A valine on one of the target's helices lies amid the site studied here, with several binder side chains gathered around it and a tyrosine-rich strand close by. The target is a putative endonuclease from Pontibacter, possibly just one domain of it, and the binder is a nanobody.

Target sequence: MMQGEPHYFVYIFGDQTHENVEIGVAGDLYKLTHTQAVPGVESKTARLVYYEHYSAESDALHRQEQLTRDSLDHAIYLIESVNPNWLDLSDTLDN

Starting nanobody: QVQLVESGGGVVQAGGSLRLSCAASGSGYKFLVMAWYRQAPGNVRRLVAAIHTELHLTNYEDSVRGRFTISRDNAENTVSLQMNSLKPEDTAIYYCNVKALNLDSGDLEDSWGQGTQVTVSS

Structure prediction before any mutation:
């Protein structure tokens, strides 16, 4: 049984002001960040600053909804707790 | 609740090596950052090294860079700190720290180990 085949990522894109975030779900973060524009976020200012991996889509969608209901301050706290310098994580992704 | 089990401390001569280990467990949590802190007598607790489980990032205090290596065994949620070329100033109590996402509440919670003594004699 190939259990690792499906991959779902809950991601956060942030801009340089740290005042705007976009939260979404994707199956392929490398593709999202290197070949496609993220809806609602200008590509020039948008950076992948946070993500979480899930093996089940329902878990990722639930998490996305949870994050989207939270305040911007909570999202910033989460980002800074794991990525305090808001590094662009797209360069660290494995394809 | 997150539980941490630390091991690997002890007494070693300067120039020697030690390996610290910390196993984390907790149903309903996703472990995001695993780290080691240390506290020398009369000082505040300071970060030594951190590893980010999802973000492929490691951070080191400048004084240990090149001598210490943090690593994680994904299968067992175990973080290790390999400490080489130990110096007397590395003498401290070393604490395991885990930042864990509570999957039910969405809250990020800190958990701390009880600490393990590392003593480097000259």

Numbering runs sequentially along each chain, not by an antibody scheme. Mutations are always in the binder, and the residues they touch are the target's. All structures and outcomes here are computed, with each predicted complex judged at its interface, and none is measured.

## Mutant 1: E54G

Glu54, in CDR2, hydrogen-bonds through its backbone to target Tyr51. E54G is predicted to render the binder far less potent, with no reliable placement on the target. Glycine keeps the backbone atoms, so the likely cause is a floppier loop or the missing side chain.

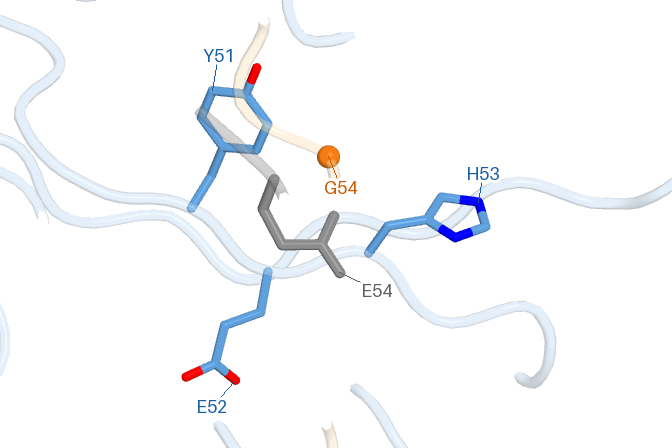
E54G beside target Tyr51, Glu52 and His53, with the old side chain gray, the new one orange and target residues blue. Each close-up shows one of several predicted models, with close polar atoms joined by dashes; a bond that most other predictions lack is treated as absent in the text.

## Mutant 2: H56L, L57D, G106L

Leu57 rests on target Leu89. His56 grazes Tyr51, Thr92 and Asp94, and Gly106 grazes Arg63, Gln66 and His74. This variant looks like a far worse binder than the best design so far, and its position is uncertain. A charge against Leu89 is one plausible cause.

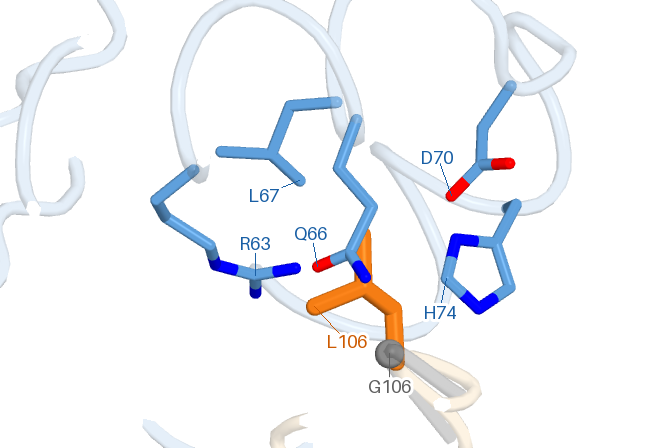
G106L, laid onto the earlier pose, near target Arg63, Gln66 and His74.

## Mutant 3: V33M

Val33, in CDR1, sits against target Val82. The V33M variant is predicted to bind more strongly and becomes the best design so far. Methionine only brushes Ser81 and Val82, so the contacts do not explain the gain.

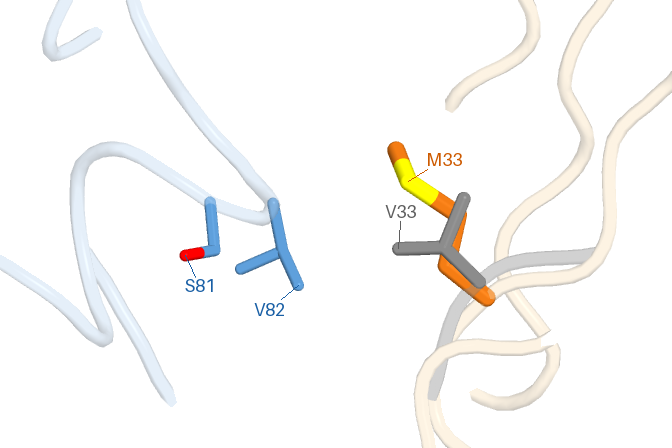
V33M beside target Ser81 and Val82.

## Mutant 4: H52Y, E54G, K99R, D110Y

Binder His52 leans on target Val82, and Lys99 on Ser81. Glu54 now engages both Tyr51 and His53, while Asp110 has no steady partner. These mutations are predicted to render the binder far less potent, with no dependable pose. E54G was harmful alone and may suffice to explain this.

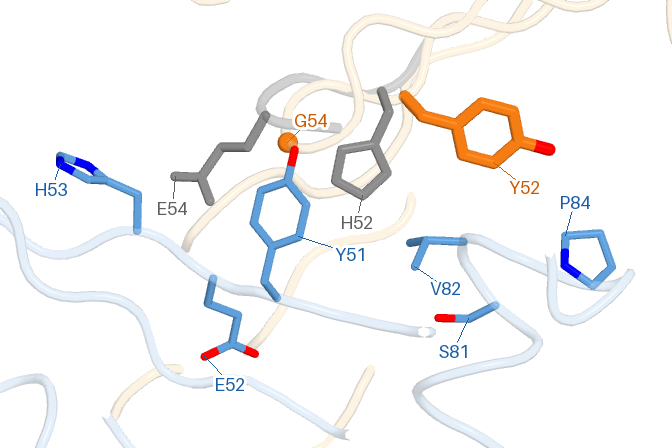
H52Y and E54G near target Tyr51, His53 and Val82.

## Mutant 5: E54K, H56V, S105N, D107K

Glu54 hydrogen-bonds to target Tyr51 and His53, and His56 now bonds to the Thr92 backbone. Ser105 skims Gln66, and Asp107 skims His74. In the model this variant looks like a far worse binder and cannot be placed confidently. Two charge reversals and valine's inability to form a side-chain hydrogen bond are all suspects.

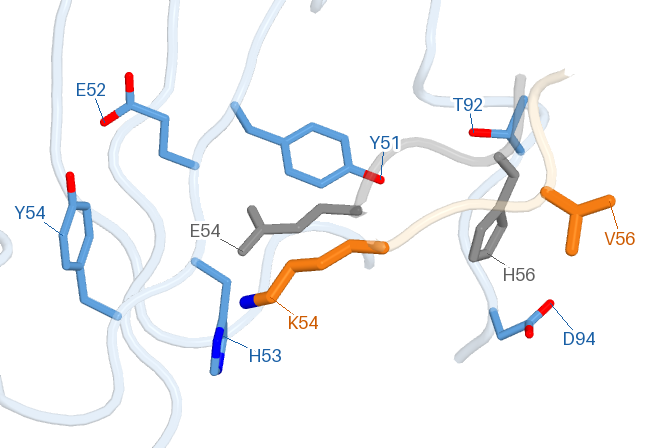
E54K and H56V, laid onto the earlier pose, near target Tyr51, His53 and Thr92.

## Mutant 6: M33Y, E54Y, D104H, G106H

Met33 brushes target Ser81 and Val82, and Glu54 holds Tyr51 and His53. Asp104's backbone bonds to Gln66, which Gly106 also grazes. The variant is expected to bind far less strongly, and no trustworthy complex emerges. Four new rings may crowd the interface.

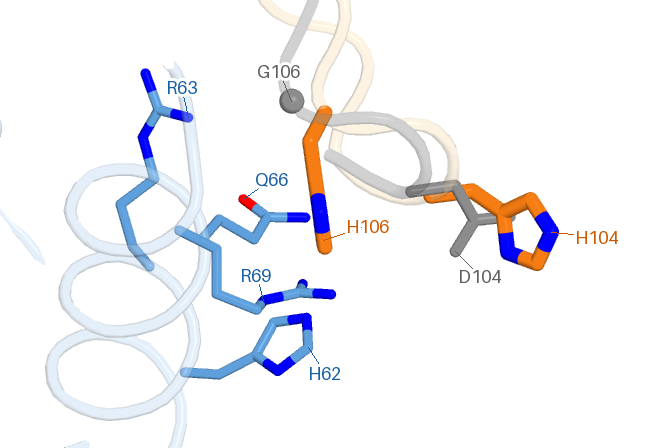
G106H and D104H, laid onto the earlier pose, near target His62, Arg63 and Gln66.

## Mutant 7: M33I, E54Y, K99H, L108M

Met33 and Lys99 lie by target Ser81, Glu54 meets Tyr51 and His53, and Leu108 lies against Tyr77 and Leu78. The set is predicted to render the binder far less potent, leaving its pose unresolved. E54Y recurs from mutant 6, which casts suspicion on it without proving blame.

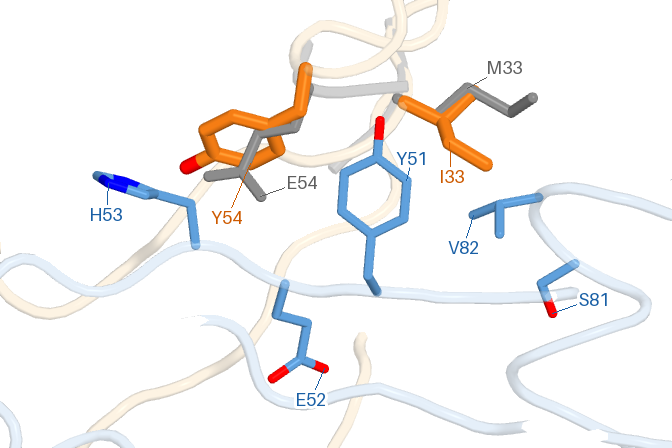
E54Y and M33I, laid onto the earlier pose, near target Tyr51, His53 and Val82.

## Mutant 8: M33Y, L55E, L57A, L108S

Leu55 nestles among target Tyr51, Val82 and Leu89. Leu57 also touches Leu89, Leu108 covers Tyr77 and Leu78, and Met33 brushes Ser81 and Val82. This variant looks like a far worse binder, with no settled position in the prediction. Losing three leucines probably strips away nonpolar contact, and glutamate would be costly to bury.

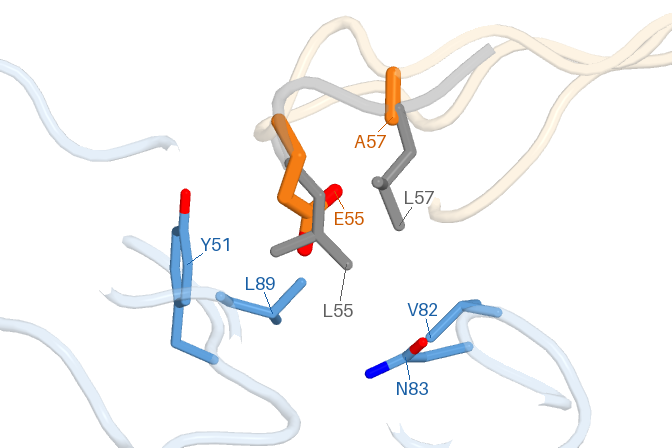
L55E and L57A, laid onto the earlier pose, near target Tyr51, Val82 and Leu89.

## Mutant 9: L55F, H56N, T58I

Leu55 contacts target Tyr51, Val82 and Leu89, His56 bonds to the Thr92 backbone, and Thr58 has no steady partner. The variant is predicted to bind more strongly, and all three mutations are carried forward.

Phe55 keeps leucine's partners and adds target Tyr50, which binder Leu32 now reaches too. Neither Asn56 nor Ile58 makes lasting contact. The ring, filling more of this nonpolar patch, is the likeliest contributor, though it is not tested alone.

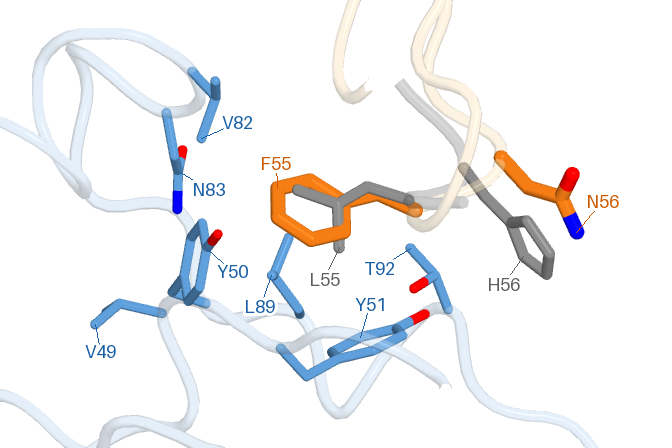
L55F and H56N near target Tyr50, Tyr51, Val82, Leu89 and Thr92.

## Mutant 10: E54Q, F55W, L101F, S105T

Glu54 lies along target Tyr51, Glu52 and His53, and Phe55 touches Tyr50, Tyr51, Val82 and Leu89. Leu101 rests on Arg63, and Ser105 skims Gln66. These mutations are predicted to render the binder more potent, giving a new best design so far.

Trp55 adds contact with Asn83 and a hydrogen bond to the Tyr51 backbone, which its ring NH can supply. Gln54 gives up the Tyr51 bond but bonds twice with His53, and removing a negative charge beside target Glu52 may help. Phe101 spans Glu52 and Arg63, while Thr105 still only skims Gln66. Elsewhere, binder Lys99 reaches Val82 and Leu103's backbone bonds to Gln66, while His52 loses a bond to Val82 and Leu108 leaves Leu78. This comparison cannot divide the credit.

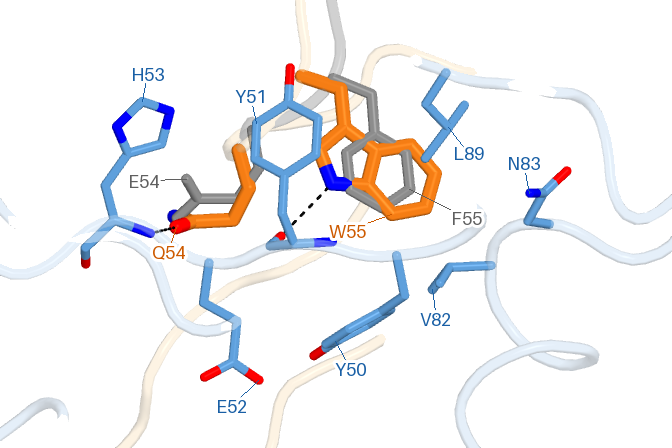
F55W and E54Q near target Tyr51, Glu52, His53, Val82 and Asn83.

## Mutant 11: L57I, F101I, D104E, L108F

Leu57 now just grazes target Leu89 and Thr92. Phe101 spans Glu52 and Arg63, Asp104's backbone bonds to Gln66, and Leu108 rests on Tyr77. The modelled variant looks like neither a better nor a worse binder, and is not kept.

Phe108 adds Leu78 and Ser81, and Ile57 settles on Thr92. However, Ile101 loses Glu52, Glu104 loses the Gln66 bond, and binder Met33 slips off Val82. Gains and losses plausibly cancel.

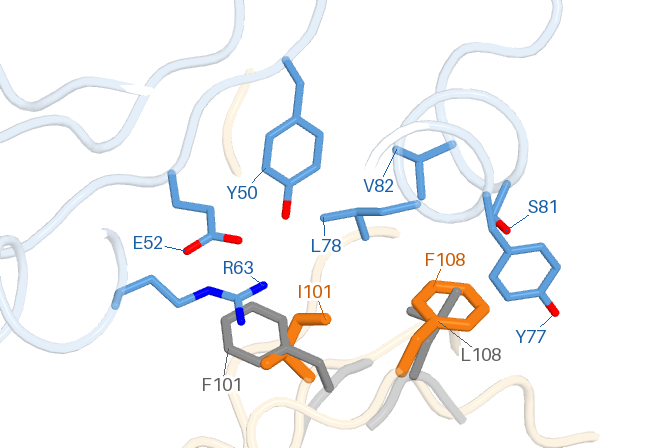
F101I and L108F near target Glu52, Arg63, Tyr77 and Leu78.

## Mutant 12: W55Y

Trp55 touches target Tyr50, Tyr51, Val82, Asn83 and Leu89 and bonds to the Tyr51 backbone. The W55Y variant is predicted to bind less strongly. Tyrosine keeps the hydrogen bond but loses Tyr50, Val82 and Asn83, and binder Gln54, Asn56 and Lys99 each shed a contact. The bond evidently does not suffice without tryptophan's broad surface.

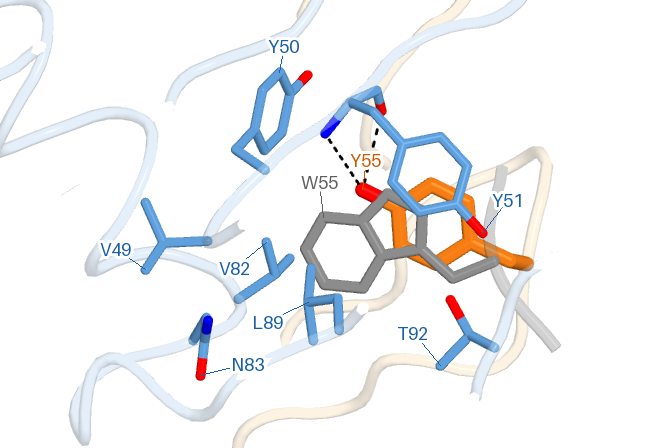
W55Y near target Tyr50, Tyr51, Val82 and Leu89.

## Mutant 13: K99R, L103F, L108I

Lys99 lies against target Ser81 and Val82, Leu103's backbone bonds to Gln66, and Leu108 rests on Tyr77. The trio is predicted to render the binder less potent.

Arg99 bonds to the Ser81 backbone, Phe103 reaches target Tyr54, Asp59 and His62, and Ile108 adds Leu78. Yet position 99 and Met33 both leave Val82, Leu32 leaves Tyr50, and Asn56 loosens from Thr92. New contacts at the edge may not repay losses at the centre.

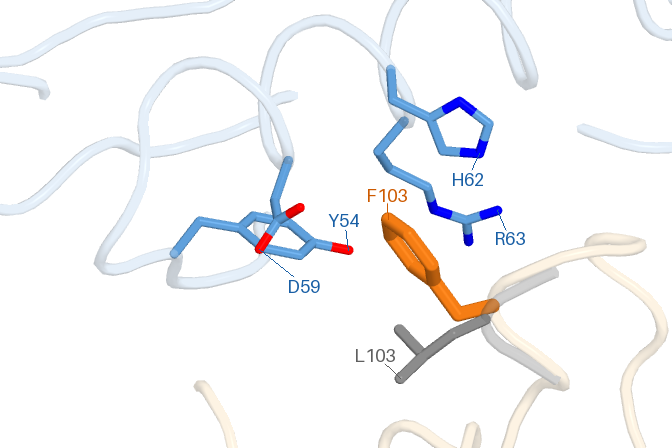
L103F near target Tyr54, Asp59, His62 and Arg63.

## Mutant 14: W55F

Trp55 covers the target patch around Val82 and bonds to the Tyr51 backbone. In the prediction, W55F looks like a worse binder than the best design so far. Phenylalanine keeps Tyr50, Tyr51, Val82 and Leu89 but loses Asn83 and the hydrogen bond, although binder His52 regains its bond to Val82. Read with W55Y, this suggests that tryptophan offers both coverage and a donor, while each smaller ring offers mainly one.

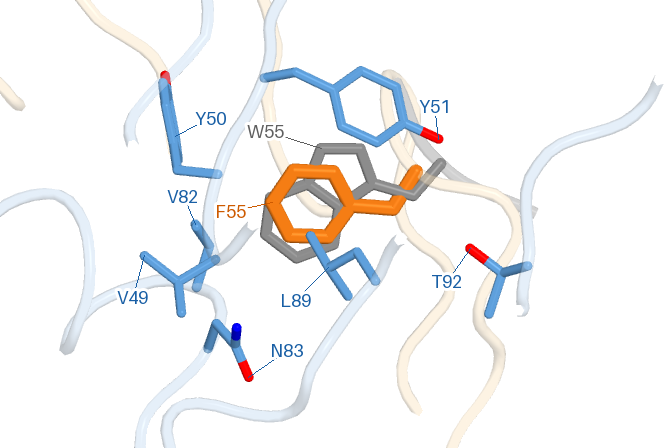
W55F near target Tyr50, Tyr51, Val82 and Asn83.

## Mutant 15: L32S, F101V, G106M

Leu32 touches target Tyr50 and Val82, Phe101 spans Glu52 and Arg63, and Gly106 grazes Arg63 and Gln66. The variant is expected to bind far less strongly.

Met106 gains a hold on target Tyr54, Arg63 and Gln66. But Ser32 only brushes Val82, Val101 only brushes Glu52, and binder Gln54 loses much of its grip on Glu52 and His53. Shrinking two nonpolar side chains probably loosens the binder along the strand.

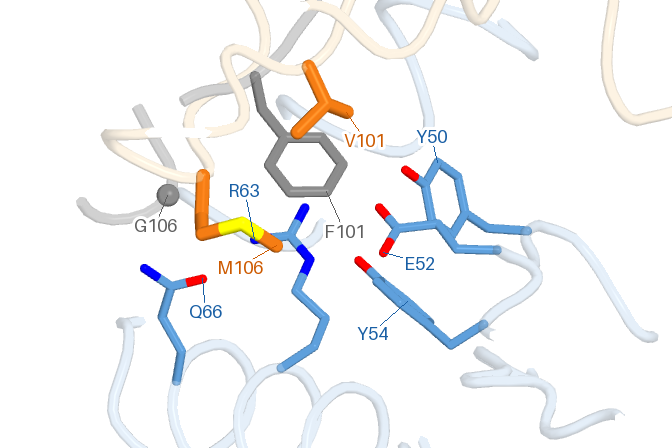
G106M and F101V near target Glu52, Tyr54, Arg63 and Gln66.

## Mutant 16: N56G, L57D, L103Y, L108H

In the best design so far, Asn56 touches target Thr92 and bonds to its backbone. Leu57 grazes Leu89 and Thr92, Leu103's backbone bonds to Gln66, and Leu108 rests on Tyr77. These mutations are predicted to render the binder far less potent, with no credible pose. As in mutant 2, aspartate near Leu89 may contribute, and glycine may slacken CDR2.

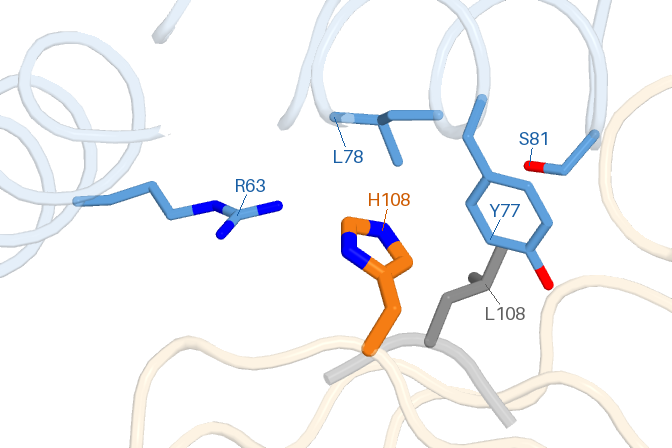
L108H near target Tyr77, Leu78 and Ser81.

## Mutant 17: W55D, N56F, G106A

Trp55 covers the target's Val82 patch, Asn56 bonds to Thr92, and Gly106 grazes Arg63 and Gln66. The computed variant looks like a far worse binder and has no reliable placement. Since even other rings fall short at 55, a small charged aspartate is the leading suspect.

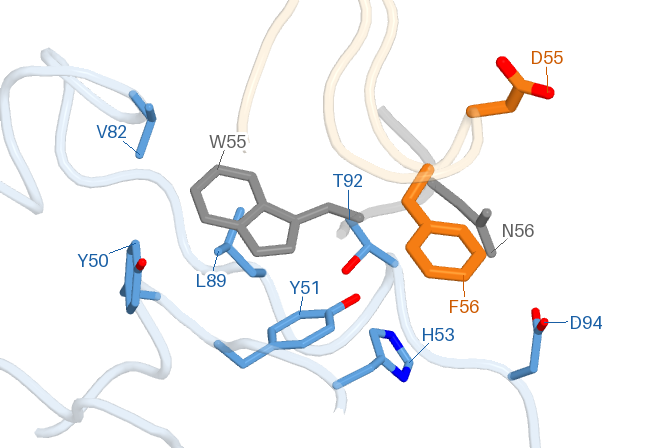
W55D and N56F, laid onto the earlier pose, near target Tyr51, Val82 and Thr92.

## Mutant 18: W55D, L57K, K99R, F101L

Trp55 and Lys99 both touch target Val82, Leu57 grazes Leu89 and Thr92, and Phe101 spans Glu52 and Arg63. The variant is predicted to bind far less strongly, and its pose is uncertain. W55D again puts charge on a largely nonpolar surface, though the other mutations may add to the loss.

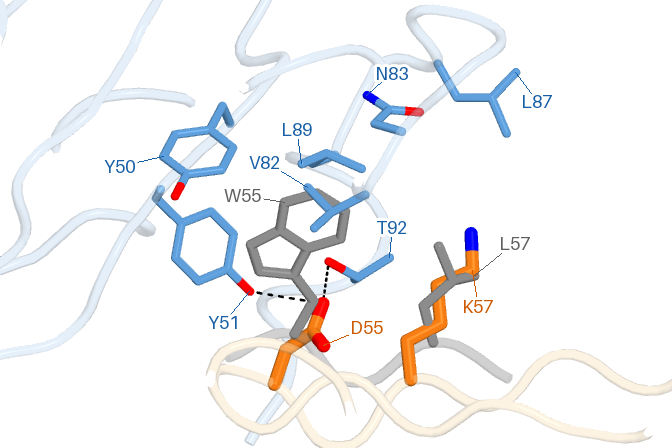
W55D and L57K near target Tyr51, Val82 and Leu89.

## What this target wants

The best design overall is mutant 10, which carries V33M, E54Q, L55W, H56N, T58I, L101F and S105T. Its modelled interface is confident, and it is predicted to bind far better than the start.

Final sequence: QVQLVESGGGVVQAGGSLRLSCAASGSGYKFLMMAWYRQAPGNVRRLVAAIHTQWNLINYEDSVRGRFTISRDNAENTVSLQMNSLKPEDTAIYYCNVKAFNLDTGDLEDSWGQGTQVTVSS

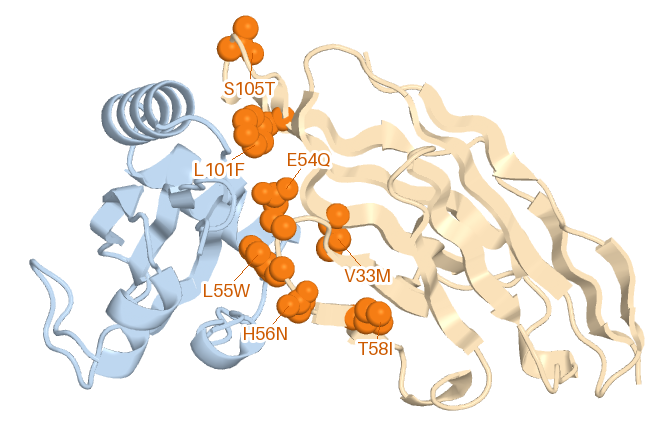
The final complex, with the target pale blue, the binder pale orange and side chains that differ from the start as orange spheres.

Above all, the predictions favor covering the target patch formed by Tyr50, Tyr51, Val82, Asn83 and Leu89. Tryptophan at binder position 55 does this while bonding to the Tyr51 backbone, and it outranks phenylalanine and tyrosine in direct comparisons. Binder Leu32, Met33, His52 and Lys99 complete the cover of Val82, with methionine preferred to valine at 33.

Around that centre, the favored design hydrogen-bonds to the target's backbone, at His53 through Gln54 and Lys30 and at Thr92 through Asn56. In CDR3, Phe101 lies across target Glu52 and Arg63, the backbone at 103 and 104 bonds to Gln66, and the nonpolar Leu108 meets Tyr77. These choices are less certain because none was tested alone.

The predictions argue against glycine at 54 and, on evidence from combined mutations, against charge at 55 or 57 and shrinking both 32 and 101. Extra CDR3 contacts bring no predicted gain when the hold on Val82 and the neighbouring strand loosens.